# Fitting a helical minibinder to an exposed hydrophobic patch and its charged rim

A binder at this site has to cover exposed hydrophobic side chains while accommodating the carboxylates and the lysine around them, groups that are costly to take out of water. The target is a Methylobacterium protein annotated as the catalytic domain of components of various dehydrogenase complexes.

Target sequence: MSASLPVALPDIGDFKDVPVVEILVKPGDRIAVDDLLISIESDKATMEVPSPVAGIVSEILVAPGTRVSQGTPILMVDTSGEAGAPAPAASSPAPQPPAPHAPRPRRGPGSPGSPGGR

The starting binder, 94 residues long: SPEELRRESIKVLKEIIKIINDFLKKGGEPTPELYNQLRRLLRKYPPERFGKAVRRILRKLERIVKNPMPGDELAENLKFIRIQAKWEIERLRQ

A model of the two together, with the target as the first chain:
Amino acid sequence: MSASLPVALPDIGDFKDVPVVEILVKPGDRIAVDDLLISIESDKATMEVPSPVAGIVSEILVAPGTRVSQGTPILMVDTSGEAGAPAPAASSPAPQPPAPHAPRPRRGPGSPGSPGGR
Amino acid sequence: SPEELRRESIKVLKEIIKIINDFLKKGGEPTPELYNQLRRLLRKYPPERFGKAVRRILRKLERIVKNPMPGDELAENLKFIRIQAKWEIERLRQ
């Protein structure tokens, strides 16, 4: 599981470069599918943008006044704990990368993927 | 059942989109016929029978029926509702 996924503004029809009016969540918030994330506006109406995923908001990438279109990333969501609470935290043999010197190494399902890393 | 709710949800969202498409095609005039269509839809599909997103959309339509607005404002609001309905259909089909 990756730590965070970007959530992008979905298809908004013929509207383009619309300003964000309000941010309805903050970093650390737990969100479910369909929870409202931001509101955007046209000349005569506003609408709320719902989340396509569940998780914990890790970062907000837009601010009020930011102009957005389909595909603009609006926030980062950590979905690792939200997969129906299969909760590696509850009983997981965590996907910890191997520490090279661990006395009882359990090989993870693969390398950590980074030579600089862990 | 969850599958029946999903099918009903897609059905009502498609009906909403059709009503809005017809309204916009006719120039976006707020007519008694539009409001009658929306009232009939709301009687057929009470918001409380649906999940959060569909209920939110139906509540917006309910508010519009009870508090009519000028035609250009109505058109922009219905365009946004149509977009939200399309998003929810896409989500429900996953």
């Amino acid at each position: 599981m990756s730590a965070s996924l970007p959530v992008a503004l979905p298809d908004i029809g013929d509207f383009k470069d619309v300003p964000v009016v309000e941010i309805l969540v903050k970093p650390g918030d737990r969100i479910a599918v369909d929870d409202l994330l931001i509101s955007i506006e046209s000349d005569k109406a506003t609408m709320e943008v719902p989340s396509p995923v569940a998780g914990i908001v890790s970062e907000i990438l837009v601010a009020p006044g930011t102009r957005v279109s389909q595909g603009t990333p609006i926030l980062m969501v950590d979905t690792s704990g939200e997969a129906g609470a299969p909760a590696p935290a509850a009983s997981s043999p965590a996907p910890q990368p191997p520490a090279p010197h661990a006395p009882r190494p359990r090989r993870g399902p693969g390398s950590p993927g980074s030579p600089g890393g862990r | 059942s969850p599958e029946e709710l999903r099918r009903e949800s897609i059905k009502v969202l498609k009906e909403i989109i059709k009503i809005i498409n017809d309204f916009l095609k006719k120039g976006g005039e707020p007519t008694p016929e539009l409001y009658n269509q929306l009232r009939r839809l709301l009687r057929k599909y009470p918001p409380e029978r649906f999940g959060k997103a569909v209920r939110r959309i139906l509540r917006k339509l309910e508010r519009i029926v009870k508090n009519p607005m000028p035609g250009d404002e109505l058109a922009e609001n219905l365009k946004f509702i149509r977009i939200q309905a399309k998003w929810e259909i896409e989500r429900l089909r996953q």

All structures and binding changes here are computational predictions, not experimental observations. Each variant is built on and compared with the template, the best design so far. Initially, binder helix 4 lies across the target's Ile12, Phe15 and Met47, while helix 3 faces its Asp34, Asp35 and Glu48.

## The acidic loop and the hydrophobic patch

The first variant combines R56K and E88M. Binder Arg56 hydrogen-bonds to the backbone of target Asp34 and leans on Leu36, while Glu88 sits near the like charge of Asp34. The pair is predicted to impair binding. Met88 rests against Asp34, but Lys56 loses the hydrogen bond and only grazes Leu36, which may outweigh any relief from repulsion.

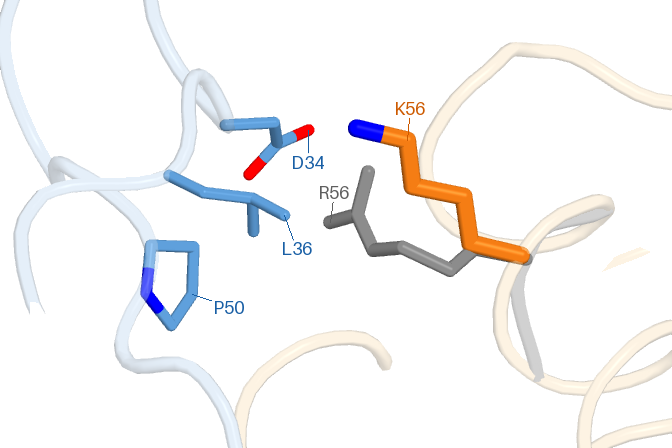
R56K beside target Asp34, Leu36 and Pro50, with the old side chain gray, the new one orange and target residues blue. Dashes in these pictures mark polar contacts in a single prediction; a bond that most other predictions lack is treated as absent in the text.

W87M comes with E90A. Binder Trp87 covers target Pro10, Met47, Val49 and Pro50 and hydrogen-bonds to the Asp11 backbone; Glu90 has no lasting partner. The modelled interface deteriorates. Met87 reaches only the prolines, probably because it lacks the indole's breadth and NH donor, and binder Arg91 leaves target Val33.

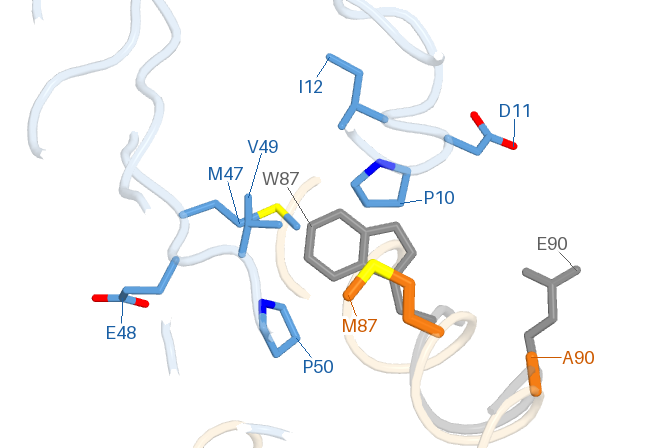
W87M and E90A, with target Pro10, Asp11, Met47, Val49 and Pro50.

E90A recurs with L38I, and neither original residue holds on to the target. Predicted binding is essentially unchanged. The new residues also stay clear, though Arg91 again leaves Val33. This tolerance points to W87M as the cause of the previous loss.

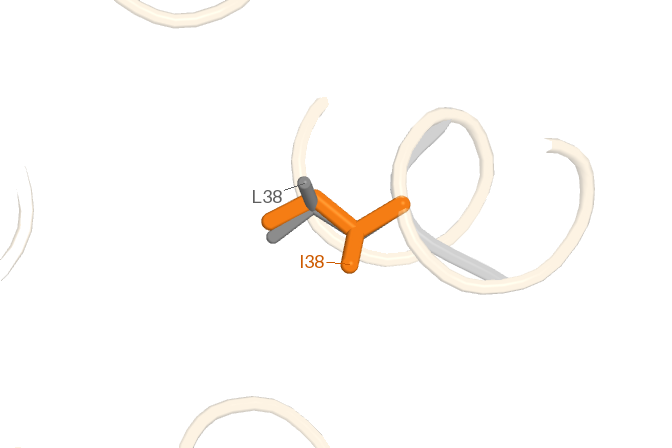
L38I, with the old binder overlaid on the new pose and no target residue near enough to draw.

K79E and F80Y alter two binder residues touching target Phe15; Phe80 also lies against Ser42, Ala45, Thr46 and Met47. This variant is predicted to impair binding. Both retain Phe15, but Tyr80 loses Ser42. The hydroxyl may fit poorly, or the new carboxylate may be unwelcome on an acidic target.

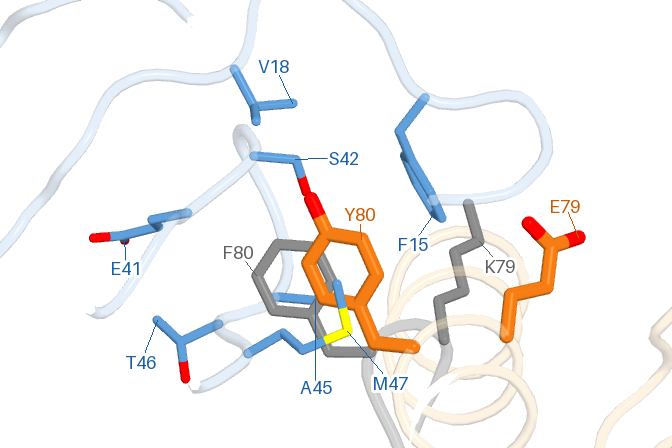
F80Y and K79E, with target Phe15, Ser42, Ala45, Thr46 and Met47.

F80Y is next paired with R56L, which replaces the arginine bonded to the target's Asp34 backbone. The modelled interface deteriorates sharply. Tyr80 keeps the phenylalanine's contacts and adds hydrogen bonds to target Glu41 and Ser42, while Leu56, unable to donate one, merely brushes Leu36 and Glu48. The new bonds may not repay the lost anchor and the cost of burying a hydroxyl.

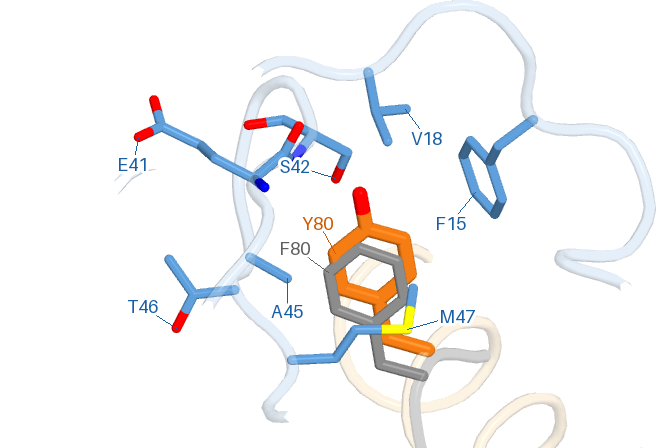
F80Y, with target Phe15, Glu41, Ser42, Thr46 and Met47.

## The polar rim

R56K returns alongside E76S. Besides the Arg56 anchor, this affects binder Glu76, which hydrogen-bonds to target Ser42 and lies along Lys44. A large impairment of binding is predicted. Lys56 again loses the backbone bond, and Ser76 keeps Lys44 but seems too short for Ser42. Binder Lys52 also loses its salt bridge to Asp35, and Gln84 its bond to the Glu48 backbone, suggesting wider loosening.

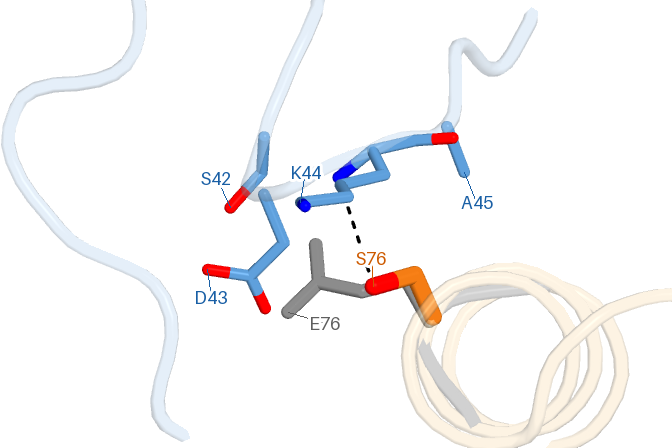
E76S near target Ser42, Asp43, Lys44 and Ala45, with the old binder overlaid on the new pose.

K60F replaces the binder's salt-bridge partner for target Glu48, and I83F enlarges a residue nestled among Ile12, Phe15 and Met47. The modelled interface deteriorates severely. No reliable binding arrangement emerges, so the new contacts cannot be read; lost charge pairing and crowding are both plausible.

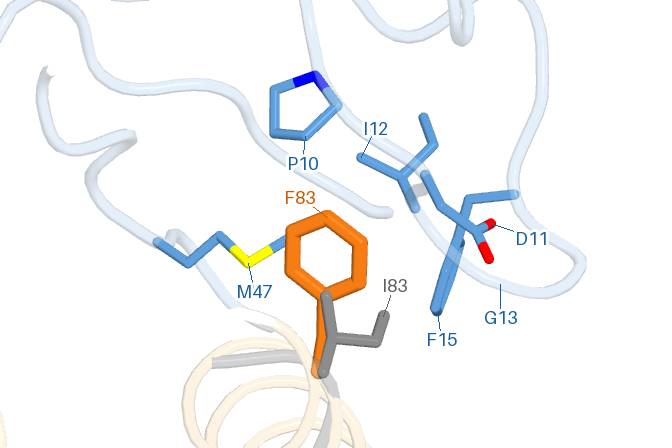
I83F among target Ile12, Phe15 and Met47, with the variant overlaid on the template's pose.

R56H and K60H change the binder residues that engage the target's Asp34 backbone and Glu48 carboxylate. Together they are predicted to impair binding greatly. His56 only skims Leu36 and Glu48, and His60 skims Thr46. Shorter and mostly neutral, histidine apparently reproduces neither interaction.

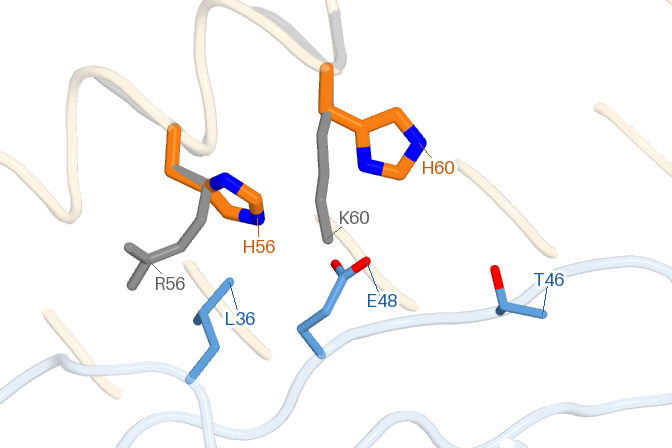
R56H and K60H near target Leu36, Thr46 and Glu48, with the old binder overlaid on the new pose.

The next variant carries Q37R and E73V. Binder Gln37 has no regular target contact, and Glu73 just reaches target Lys44. The modelled interface improves, and this becomes the template. Val73 settles against Lys44, plausibly along its aliphatic stem, while Arg91 leaves Val33. Arg37 finds no partner, but both replacements make the binder more positive, which may suit this acidic site.

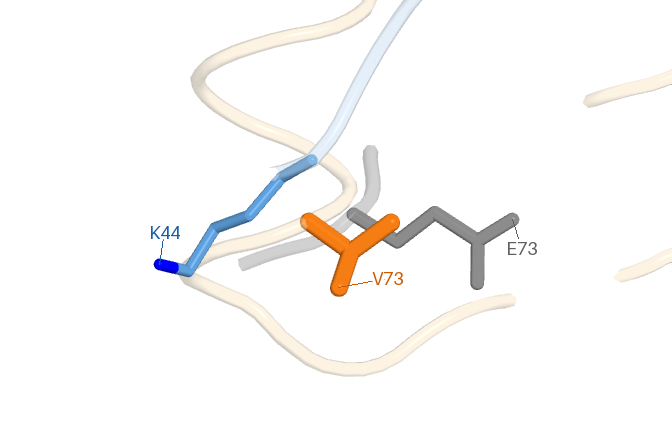
E73V beside target Lys44.

E29I and K44G change a loop residue and the binder's own Lys44 in helix 2, both without persistent target contacts. Predicted binding holds about level. Neither new residue engages the target, and although binder Phe80 now touches Glu41, the template is retained.

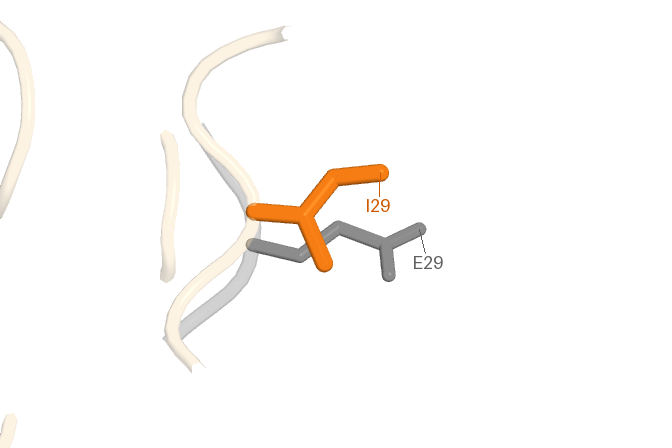
E29I, with no target residue close enough to show.

E76H is combined with K79W. In this template, binder Glu76 hydrogen-bonds to target Ser42 and the Lys44 backbone, and Lys79 rests on Phe15. The modelled interface deteriorates markedly. His76 touches Phe15 and Lys44 without either bond, Trp79 touches Asp14 and Phe15, and binder Ile83 loses Phe15. The rings appear to trade specific interactions for poorly placed bulk.

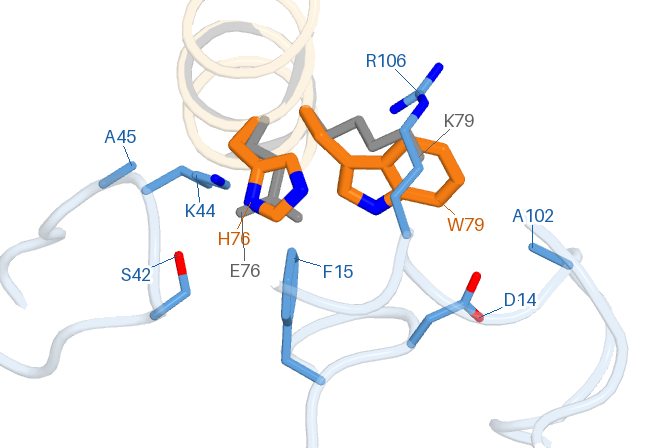
E76H and K79W near target Asp14, Phe15, Ser42 and Lys44, with the old binder overlaid on the new pose.

## Around the target's Asp34 and Asp35

K52I and A53R change adjacent binder residues: Lys52 touches target Asp34 and pairs with Asp35, while Ala53 lightly contacts Asp34. They are predicted to impair binding substantially. Arg53 gains a salt bridge to Asp34 and reaches Pro50, but Ile52 keeps only the Asp34 contact. Losing the Asp35 bridge, or fitting arginine into an alanine's space, may cost more than is gained.

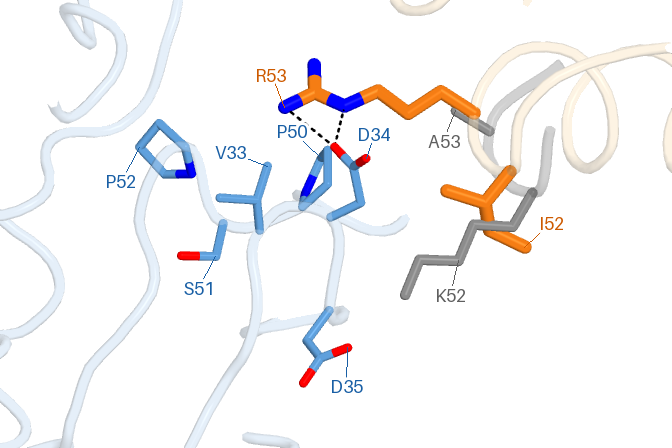
A53R and K52I, with target Asp34, Asp35 and Pro50.

N67H alters a binder loop residue with no stable target contact, and E88K reverses the charge beside target Asp34. This variant is predicted to improve binding greatly and becomes the template. Lys88 forms a salt bridge with Asp34, binder Ala53 closes on the same residue, and His67 stays free. Turning repulsion into attraction is the likeliest explanation, though neither replacement is tested alone.

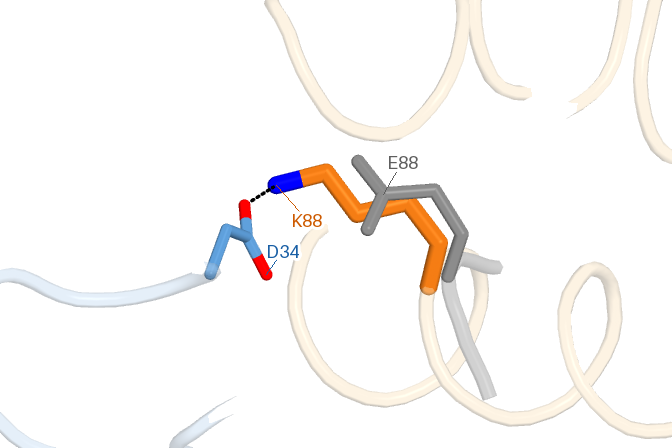
E88K beside target Asp34.

K52N and R91V replace the binder lysine paired with target Asp35 and an arginine now resting on target Pro52. The modelled interface deteriorates. Asn52 loses its hold on the target, and Val91 scarcely reaches Val33. Giving up length and positive charge beside an acidic loop probably accounts for it.

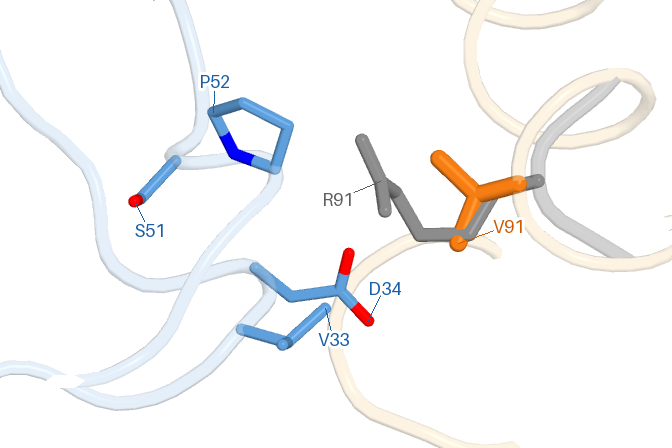
R91V, with target Val33, Asp34, Ser51 and Pro52.

## Along the binder's helix 4

V73W and K88N act at opposite ends of the helix, where Val73 contacts target Lys44 and Lys88 pairs with Asp34. Binding is predicted to be heavily impaired. Trp73 still meets Lys44, Asn88 only grazes Asp34, and binder Trp87 loses a contact with Ile12. The missing salt bridge fits a need for positive charge at 88, although the bulk at 73 may contribute.

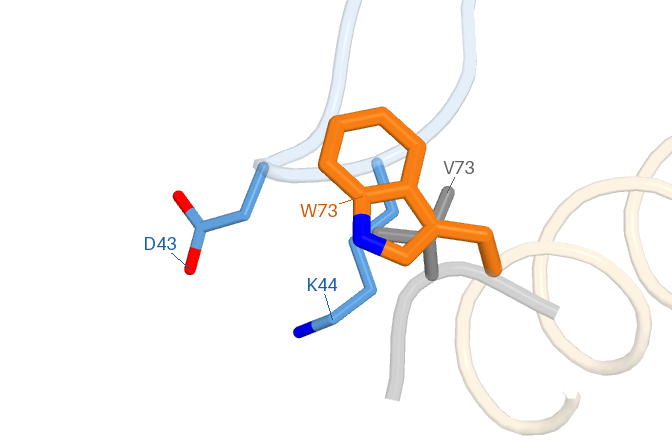
V73W beside target Asp43 and Lys44.

D72A removes the binder carboxylate paired with target Lys44, while F80Y again modifies the ring lying between Phe15 and Met47. The modelled interface deteriorates steeply. Ala72 touches Lys44 without a salt bridge, and Tyr80 adds a hydrogen bond to the Ser42 backbone. The lost ion pair may dominate, but tyrosine never appears alone, so its share is uncertain.

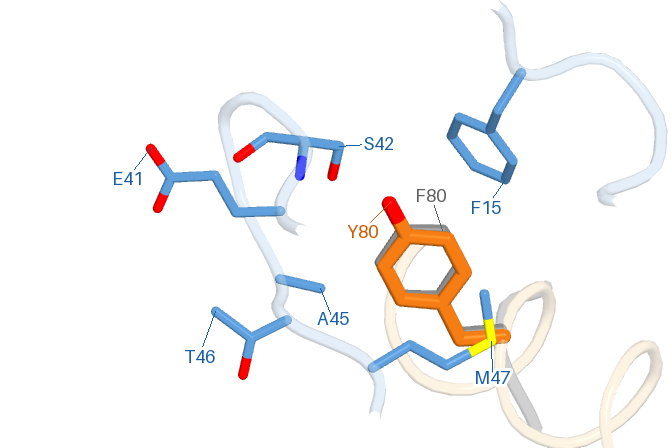
F80Y, with target Phe15, Ser42, Ala45, Thr46 and Met47.

I83Y and W87M replace binder residues that together cover target Pro10, Ile12, Phe15, Met47, Val49 and Pro50. The pair is predicted to impair binding severely. The binder shifts, leaving Tyr83 against Asp11 and Ile12 and Met87 against Pro10 alone, and contacts from binder Glu76, Lys79 and Phe80 drop away. A larger residue at 83 and a smaller one at 87 probably spoil the fit to the patch.

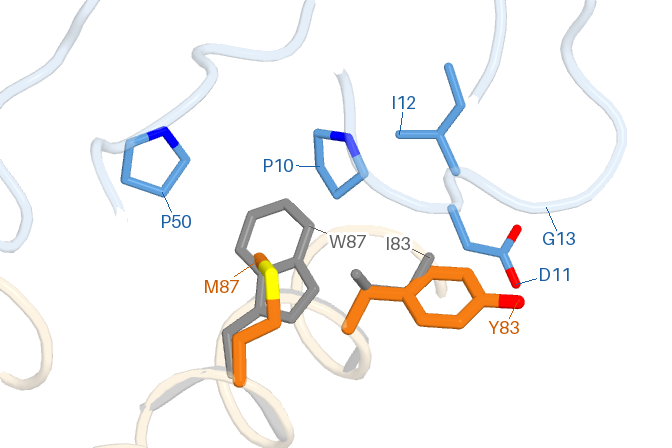
W87M and I83Y near target Pro10, Asp11, Ile12 and Pro50, with the old binder overlaid on the new pose.

## What the target wants from a binder

The best design carries Q37R, N67H, E73V and E88K. Its interface is modelled with confidence, and it is predicted to bind far better than the starting binder.

Final sequence: SPEELRRESIKVLKEIIKIINDFLKKGGEPTPELYNRLRRLLRKYPPERFGKAVRRILRKLERIVKHPMPGDVLAENLKFIRIQAKWKIERLRQ

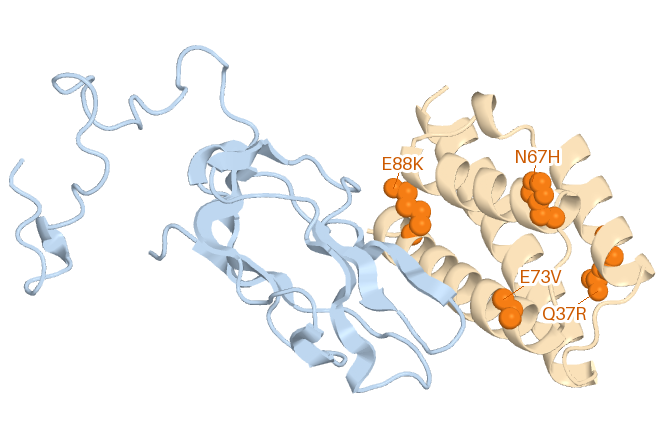
The final complex, with the target pale blue, the binder pale orange and the side chains that differ from the start as orange spheres.

The predictions favor a hydrophobic center of binder Phe80, Ile83 and Trp87 over the target's Ile12, Phe15, Met47 and nearby prolines, with the indole also bonding to the Asp11 backbone. Along the acidic edge they favor long, positive side chains: binder Lys52 for Asp35, Lys60 for Glu48, Lys88 for Asp34 and Arg56 for the Asp34 backbone. Near target Ser42 and Lys44 the preference reverses, to carboxylates at binder positions 72 and 76, with a compact valine at 73.

The predictions argue against an acid at 88, shorter residues at 56 or 87, tyrosine at 80, and added bulk at 53, 73, 79 or 83. Because the replacements come in pairs, these individual preferences remain inferences. Several variants gain a hydrogen bond or salt bridge and still fare worse, so a new contact is best weighed against the ones given up.